A binder at this site faces a mixed chemical problem: helices bearing hydrophobic side chains lie beside loops rich in acidic and basic residues, and any polar group buried between the proteins needs a partner to replace the water it loses. The target is an XRE family transcriptional regulator from Comamonadaceae, possibly a single domain of it, and the binder is an antibody Fv. All structures and outcomes here come from prediction rather than measurement.

Target sequence: MTPPPTTVTRRTNVLALHRLFLEQQIAAGKPAKGLDQAFAASLEISPSMWSQIKSARPIGDTLARQIERHARVDIGWLDAQHATEHPDPAEERFVALARDAWRSANAKGKRELRLWLTARASAGEPQSSSSPCDDKLPKARK

Starting design: VH: EVQLQESGPSLVKPSQTLSLTCSVTGDSITSRDWSWIRKFPGNKLEYMGYITDSGTTVYHPSLKSRISITRDTSKNQHYLQLSSVTTEDTATYYCANVGGEYWGEGTLVTVSA VL: DIVLTQSPATLSVTPGDSVSLSCRASQSVLKQLHWYQQKSHESPRLLIKYAKERASGIPSRFSGSGSGTDFTLSINSVETEDFGMYFCQQRLRRPRTFGGGTKLEIK

Numbering runs sequentially along each chain. Binder residues are marked HC (heavy chain) or LC (light chain), and unmarked residues belong to the target. Each trial is compared with the working design, the best obtained up to that point.

## Trial 1: LC 28 and LC 91

With LC S28→E/R91→S, the predicted affinity falls sharply. Before substitution, LC S28 in CDR-L1 only grazes L20 and Q24, while LC R91 in CDR-L3 lies at the fringe of D74 and W77. The variant has no reliable pose, and such marginal contacts explain neither the loss nor which substitution causes it. The starting design stays.

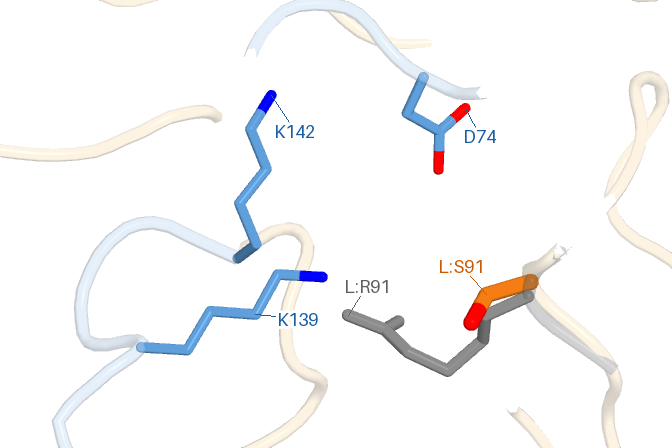
LC R91→S is overlaid on the earlier pose near D74, K139 and K142, with the old side chain gray, the new one orange and target residues blue. These views use one predicted model apiece and draw its polar contacts as dashes; the text counts only contacts that most of the models share.

## Trial 2: HC 52 and LC 92

As for HC T52→K/LC L92→N, the binder is predicted to hold the target far more loosely. HC T52 in CDR-H2 rests against I75, and LC L92 in CDR-L3 against W77. The pair brings a charge and a polar amide to two hydrophobic contacts, and no dependable pose emerges. Either mismatch could be responsible, and both substitutions are dropped.

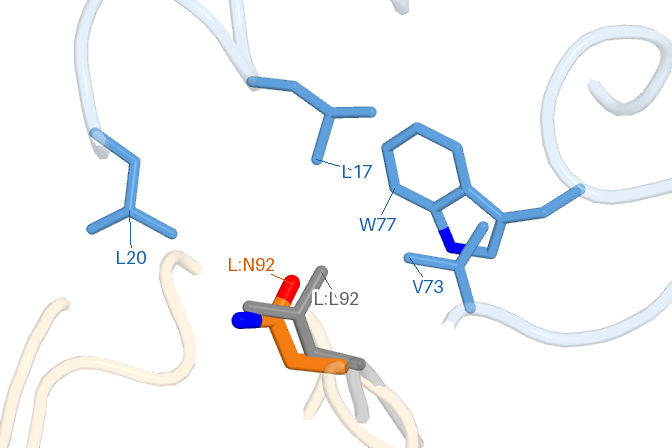
LC L92→N is overlaid on the earlier pose with L17, L20, V73 and W77.

## Trial 3: HC 54 and LC 91

If HC S54→K/LC R91→V is made, the binder is expected to bind better. HC 54 in CDR-H2 has no persistent target contact as serine or lysine, and LC V91 skims D74 and W77 much as the arginine does. The pose shifts, but these contacts do not explain the gain, and neither substitution can be credited alone. Both enter the working design.

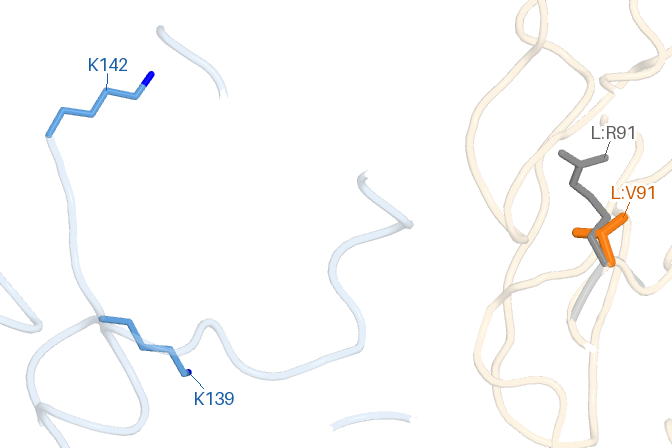
LC R91→V is shown with K139 and K142.

## Trial 4: LC 30

The predicted binding outlook for LC L30→Y is strongly negative. The leucine, in CDR-L1, lies against L20 and H86. Tyrosine packs with A16 and L20 and forms hydrogen bonds to R19 and the A16 backbone. However, the pose moves, LC Q32 loses its hydrogen bond to W77, and LC Y50 leaves A83. The larger ring probably gains its contacts at the expense of its neighbours, so leucine stays.

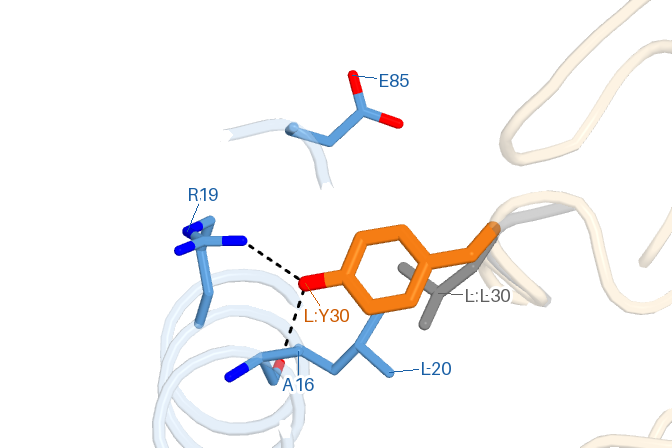
LC L30→Y is shown with A16, R19, L20 and E85, the old binder overlaid on the new pose.

## Trial 5: LC 30

For LC L30→E, the prediction is greatly reduced binding. The leucine's contacts with L20 and H86 give way to a complex that cannot be placed with confidence. A carboxylate is costly to strip of water and probably suits the hydrophobic surface of L20 poorly. The substitution is discarded.

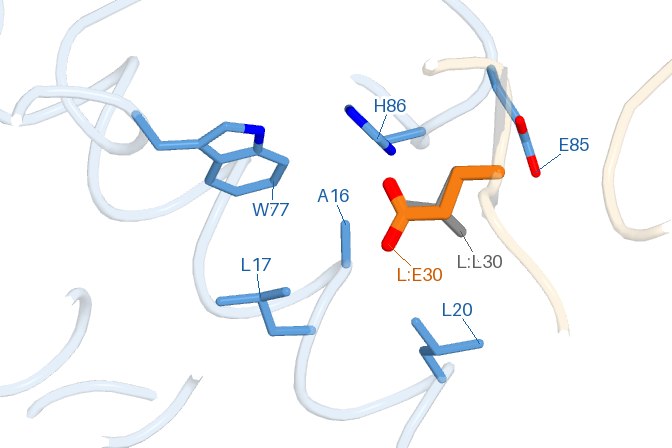
LC L30→E is overlaid on the earlier pose with A16, L17, L20, W77, E85 and H86.

## Trial 6: LC 30 and LC 91

LC L30→V/V91→S seems, in the model, to diminish affinity severely. Again no reliable pose results. Valine may be too short to reach L20 and H86 as leucine does, while serine makes LC 91 smaller and more polar beside D74 and W77. Both variants carrying LC S91 fare badly, but each includes another substitution, so the cause remains open. Neither change is kept.

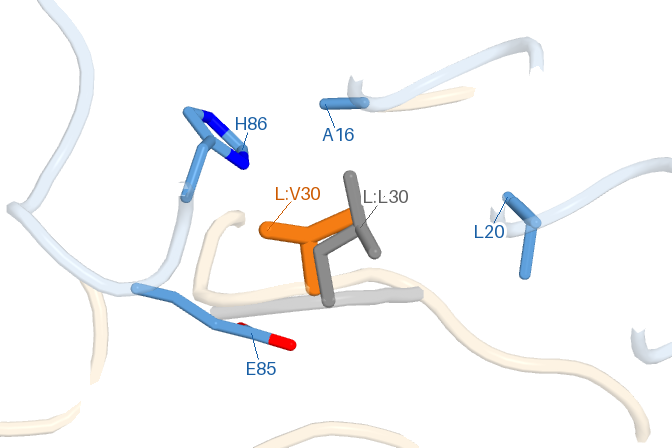
LC L30→V is overlaid on the earlier pose with A16, L20, E85 and H86.

## Trial 7: LC 96

With LC R96→H, the computed affinity falls. The arginine, in CDR-L3, forms a salt bridge with D74, whereas the shorter, mostly neutral histidine offers only a hydrogen bond. LC Q32 also loses its hydrogen bond and packing with W77, and LC R94 no longer packs against D74. The charge pair appears to steady the surrounding interface, and arginine is retained.

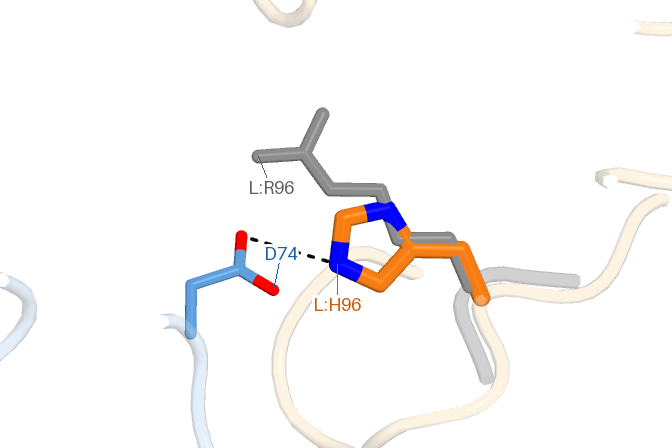
LC R96→H is shown with D74.

## Trial 8: LC 31

In the case of LC K31→F, the binder is predicted to hold the target about as tightly as the working design does. Neither side chain at this CDR-L1 position makes a lasting target contact. LC Y50 in CDR-L2 gains packing against H82, without evident benefit. The substitution is not adopted.

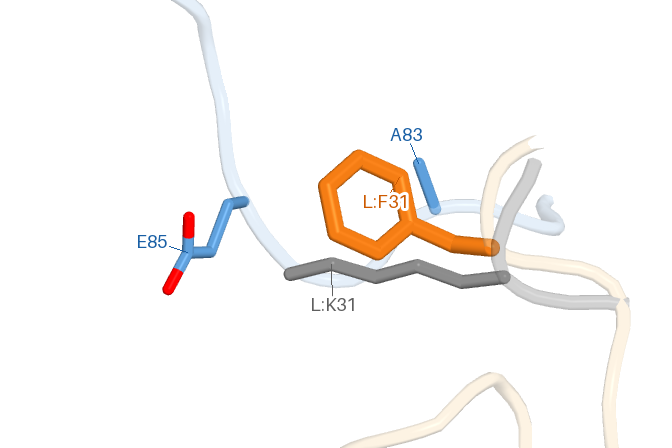
LC K31→F is shown with A83 and E85.

## Trial 9: LC 31

If LC K31→S is made, the modelled binder binds better. Where lysine has no stable contact, the serine residue forms a hydrogen bond to E85 through its backbone. The pose shifts and LC Y50 gains packing against H82. Since phenylalanine brings that same packing without improvement, the likelier explanation is that a small side chain lets the backbone approach E85. LC S31 joins the working design.

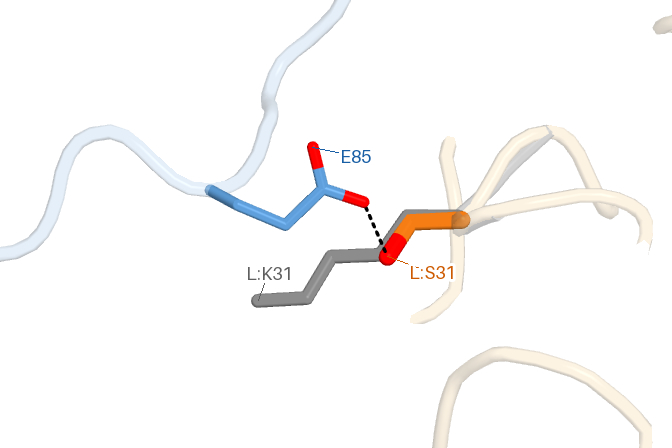
LC K31→S is shown with E85, the old binder overlaid on the new pose.

## Trial 10: HC 31

The computed binding outlook for HC S31→N is neutral. The serine, in CDR-H1, only brushes K139, and asparagine has no consistent contact in the shifted pose. This peripheral position seems to contribute little either way, and serine stays.

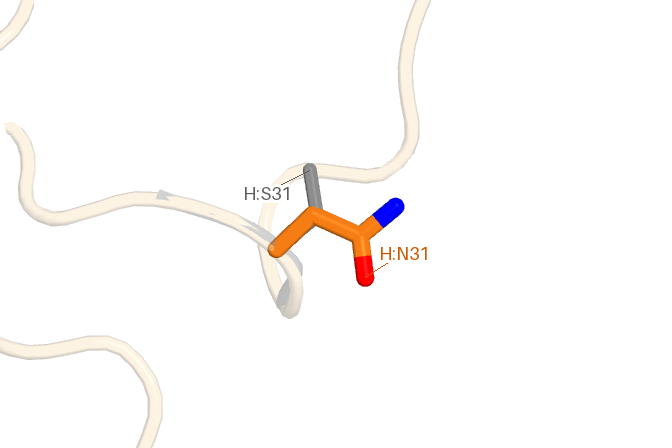
HC S31→N is shown with the old binder overlaid on the new pose and no target residue near enough to draw.

## Trial 11: HC 101 and LC 96

For HC E101→N/LC R96→Y, the prediction is a large reduction in binding. HC E101 in CDR-H3 sits near the like charges of D134 and D135, so neutralizing it might relieve repulsion. Tyrosine at LC 96, however, cannot preserve the salt bridge to D74, and the variant has no trustworthy pose. The histidine result makes the lost arginine the likelier cause, although HC N101 is not tested alone. The pair is rejected.

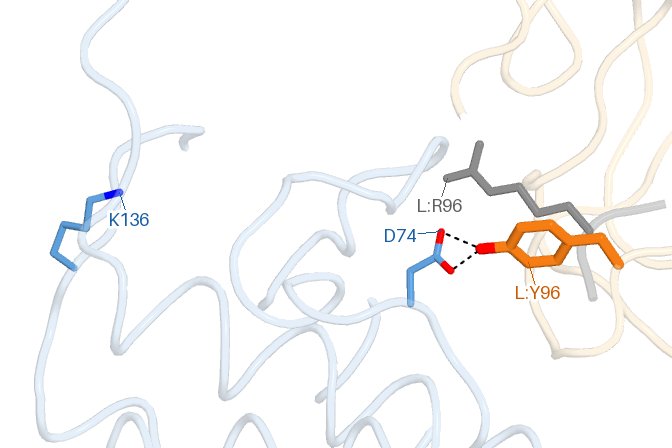
LC R96→Y is overlaid on the earlier pose with D74 and K136.

## Trial 12: HC 98

HC V98→T seems to leave the predicted affinity intact. The valine, in CDR-H3, packs against K136. Threonine, similar in shape but more polar, loses that contact as the pose shifts, which suggests that the contact is worth little. Valine remains.

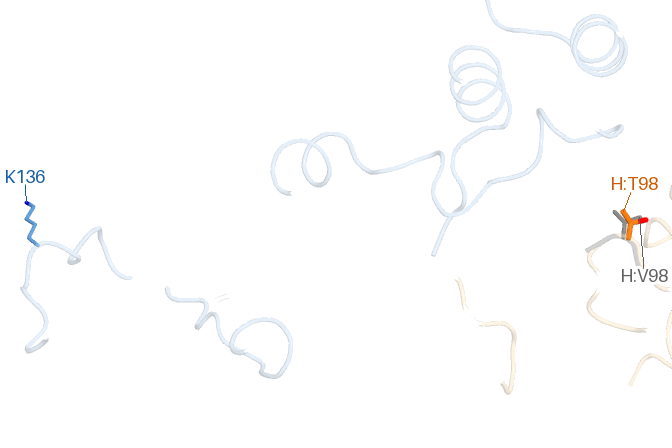
HC V98→T is shown with K136.

## Trial 13: LC 32

With LC Q32→N, the predicted affinity falls. The glutamine, in CDR-L1, packs against and hydrogen-bonds to both W77 and H82. Asparagine keeps both interactions with W77 but loses H82, and the pose shifts. One methylene shorter, it apparently cannot span the two rings, so glutamine is kept.

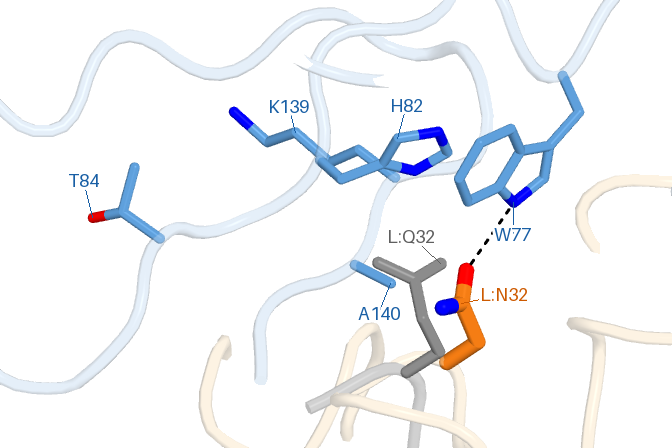
LC Q32→N is shown with W77, H82, T84, K139 and A140.

## Trial 14: HC 53

As for HC D53→E, the binder is expected to hold the target much as before. The aspartate, in CDR-H2, forms a salt bridge with K139, while the longer glutamate finds no regular partner in the shifted pose. This charge pair thus appears dispensable, perhaps because it lies on the target's potentially mobile C-terminal tail. The working design is unchanged.

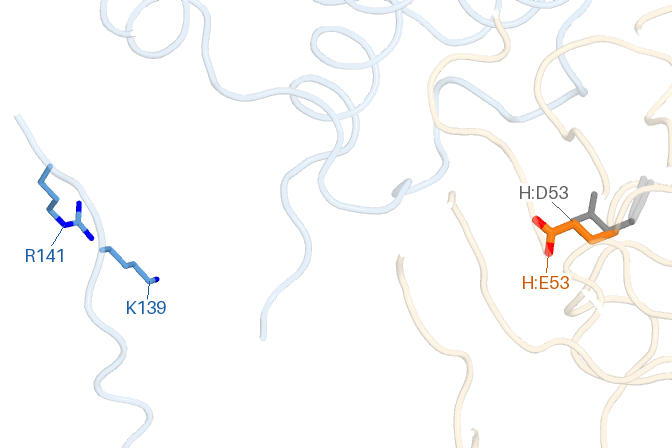
HC D53→E is shown with K139 and R141.

## Trial 15: HC 33 and LC 30

If HC D33→Y/LC L30→M is made, the binder is predicted to bind about equally well. HC 33 in CDR-H1 exchanges a salt bridge to K136 and packing on L137 for a hydrogen bond to the I75 backbone. At LC 30, the flexible, nonpolar methionine keeps the leucine's contact with L20 and adds A16 and W77. The pose shifts, and the two substitutions may be individually neutral or may offset each other. Neither is carried forward.

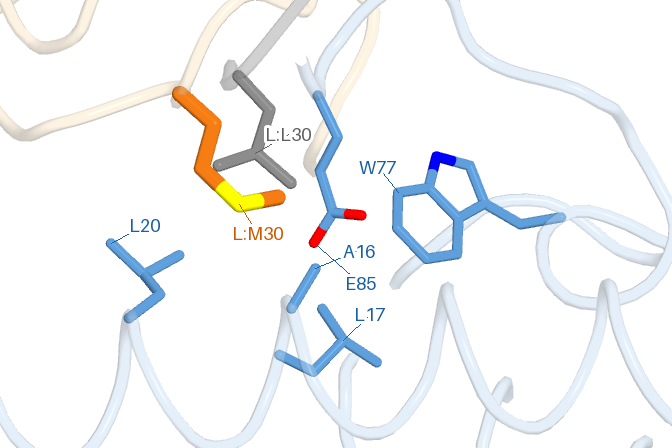
LC L30→M is shown with A16, L17, L20, W77 and E85.

## The resulting design and what the target favors

The best design overall comes from trial 9 and carries HC S54→K/LC R91→V/LC K31→S. It is predicted to bind better than the starting design, with moderate confidence in the modelled interface.

Final design: VH: EVQLQESGPSLVKPSQTLSLTCSVTGDSITSRDWSWIRKFPGNKLEYMGYITDKGTTVYHPSLKSRISITRDTSKNQHYLQLSSVTTEDTATYYCANVGGEYWGEGTLVTVSA VL: DIVLTQSPATLSVTPGDSVSLSCRASQSVLSQLHWYQQKSHESPRLLIKYAKERASGIPSRFSGSGSGTDFTLSINSVETEDFGMYFCQQVLRRPRTFGGGTKLEIK

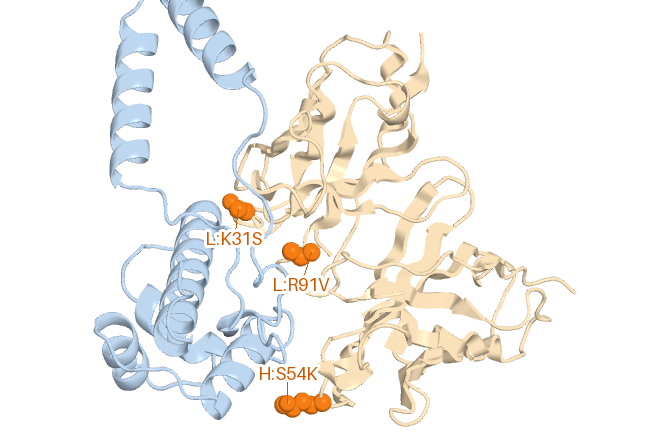
The final complex is shown with the target pale blue, the binder pale orange and the side chains that differ from the start as orange spheres.

The predictions favor an interface built around D74, W77, H82 and L20. D74 is best served by a long cation, arginine at LC 96, and W77 and H82 by an amide long enough to reach both, glutamine at LC 32. L20 suits a medium-sized nonpolar side chain at LC 30: leucine, or possibly methionine. A small residue at LC 31 appears to let the backbone engage E85. Valine at LC 91 and lysine at HC 54 are supported only as a pair.

In the model, LC L92 also covers W77, HC T52, T56 and V58 surround I75, HC Y50 hydrogen-bonds to D74, and LC R93 and R94 bond to the backbone from A71 to V73, although none of these is tested alone. Contacts with K136 and K139 appear more expendable.

The predictions disfavor tyrosine or glutamate at LC 30, a shorter amide at LC 32 and loss of the charge at LC 96. On the weaker evidence of paired substitutions, they also caution against serine at LC 91 and against charged or more polar replacements at HC 52 and LC 92.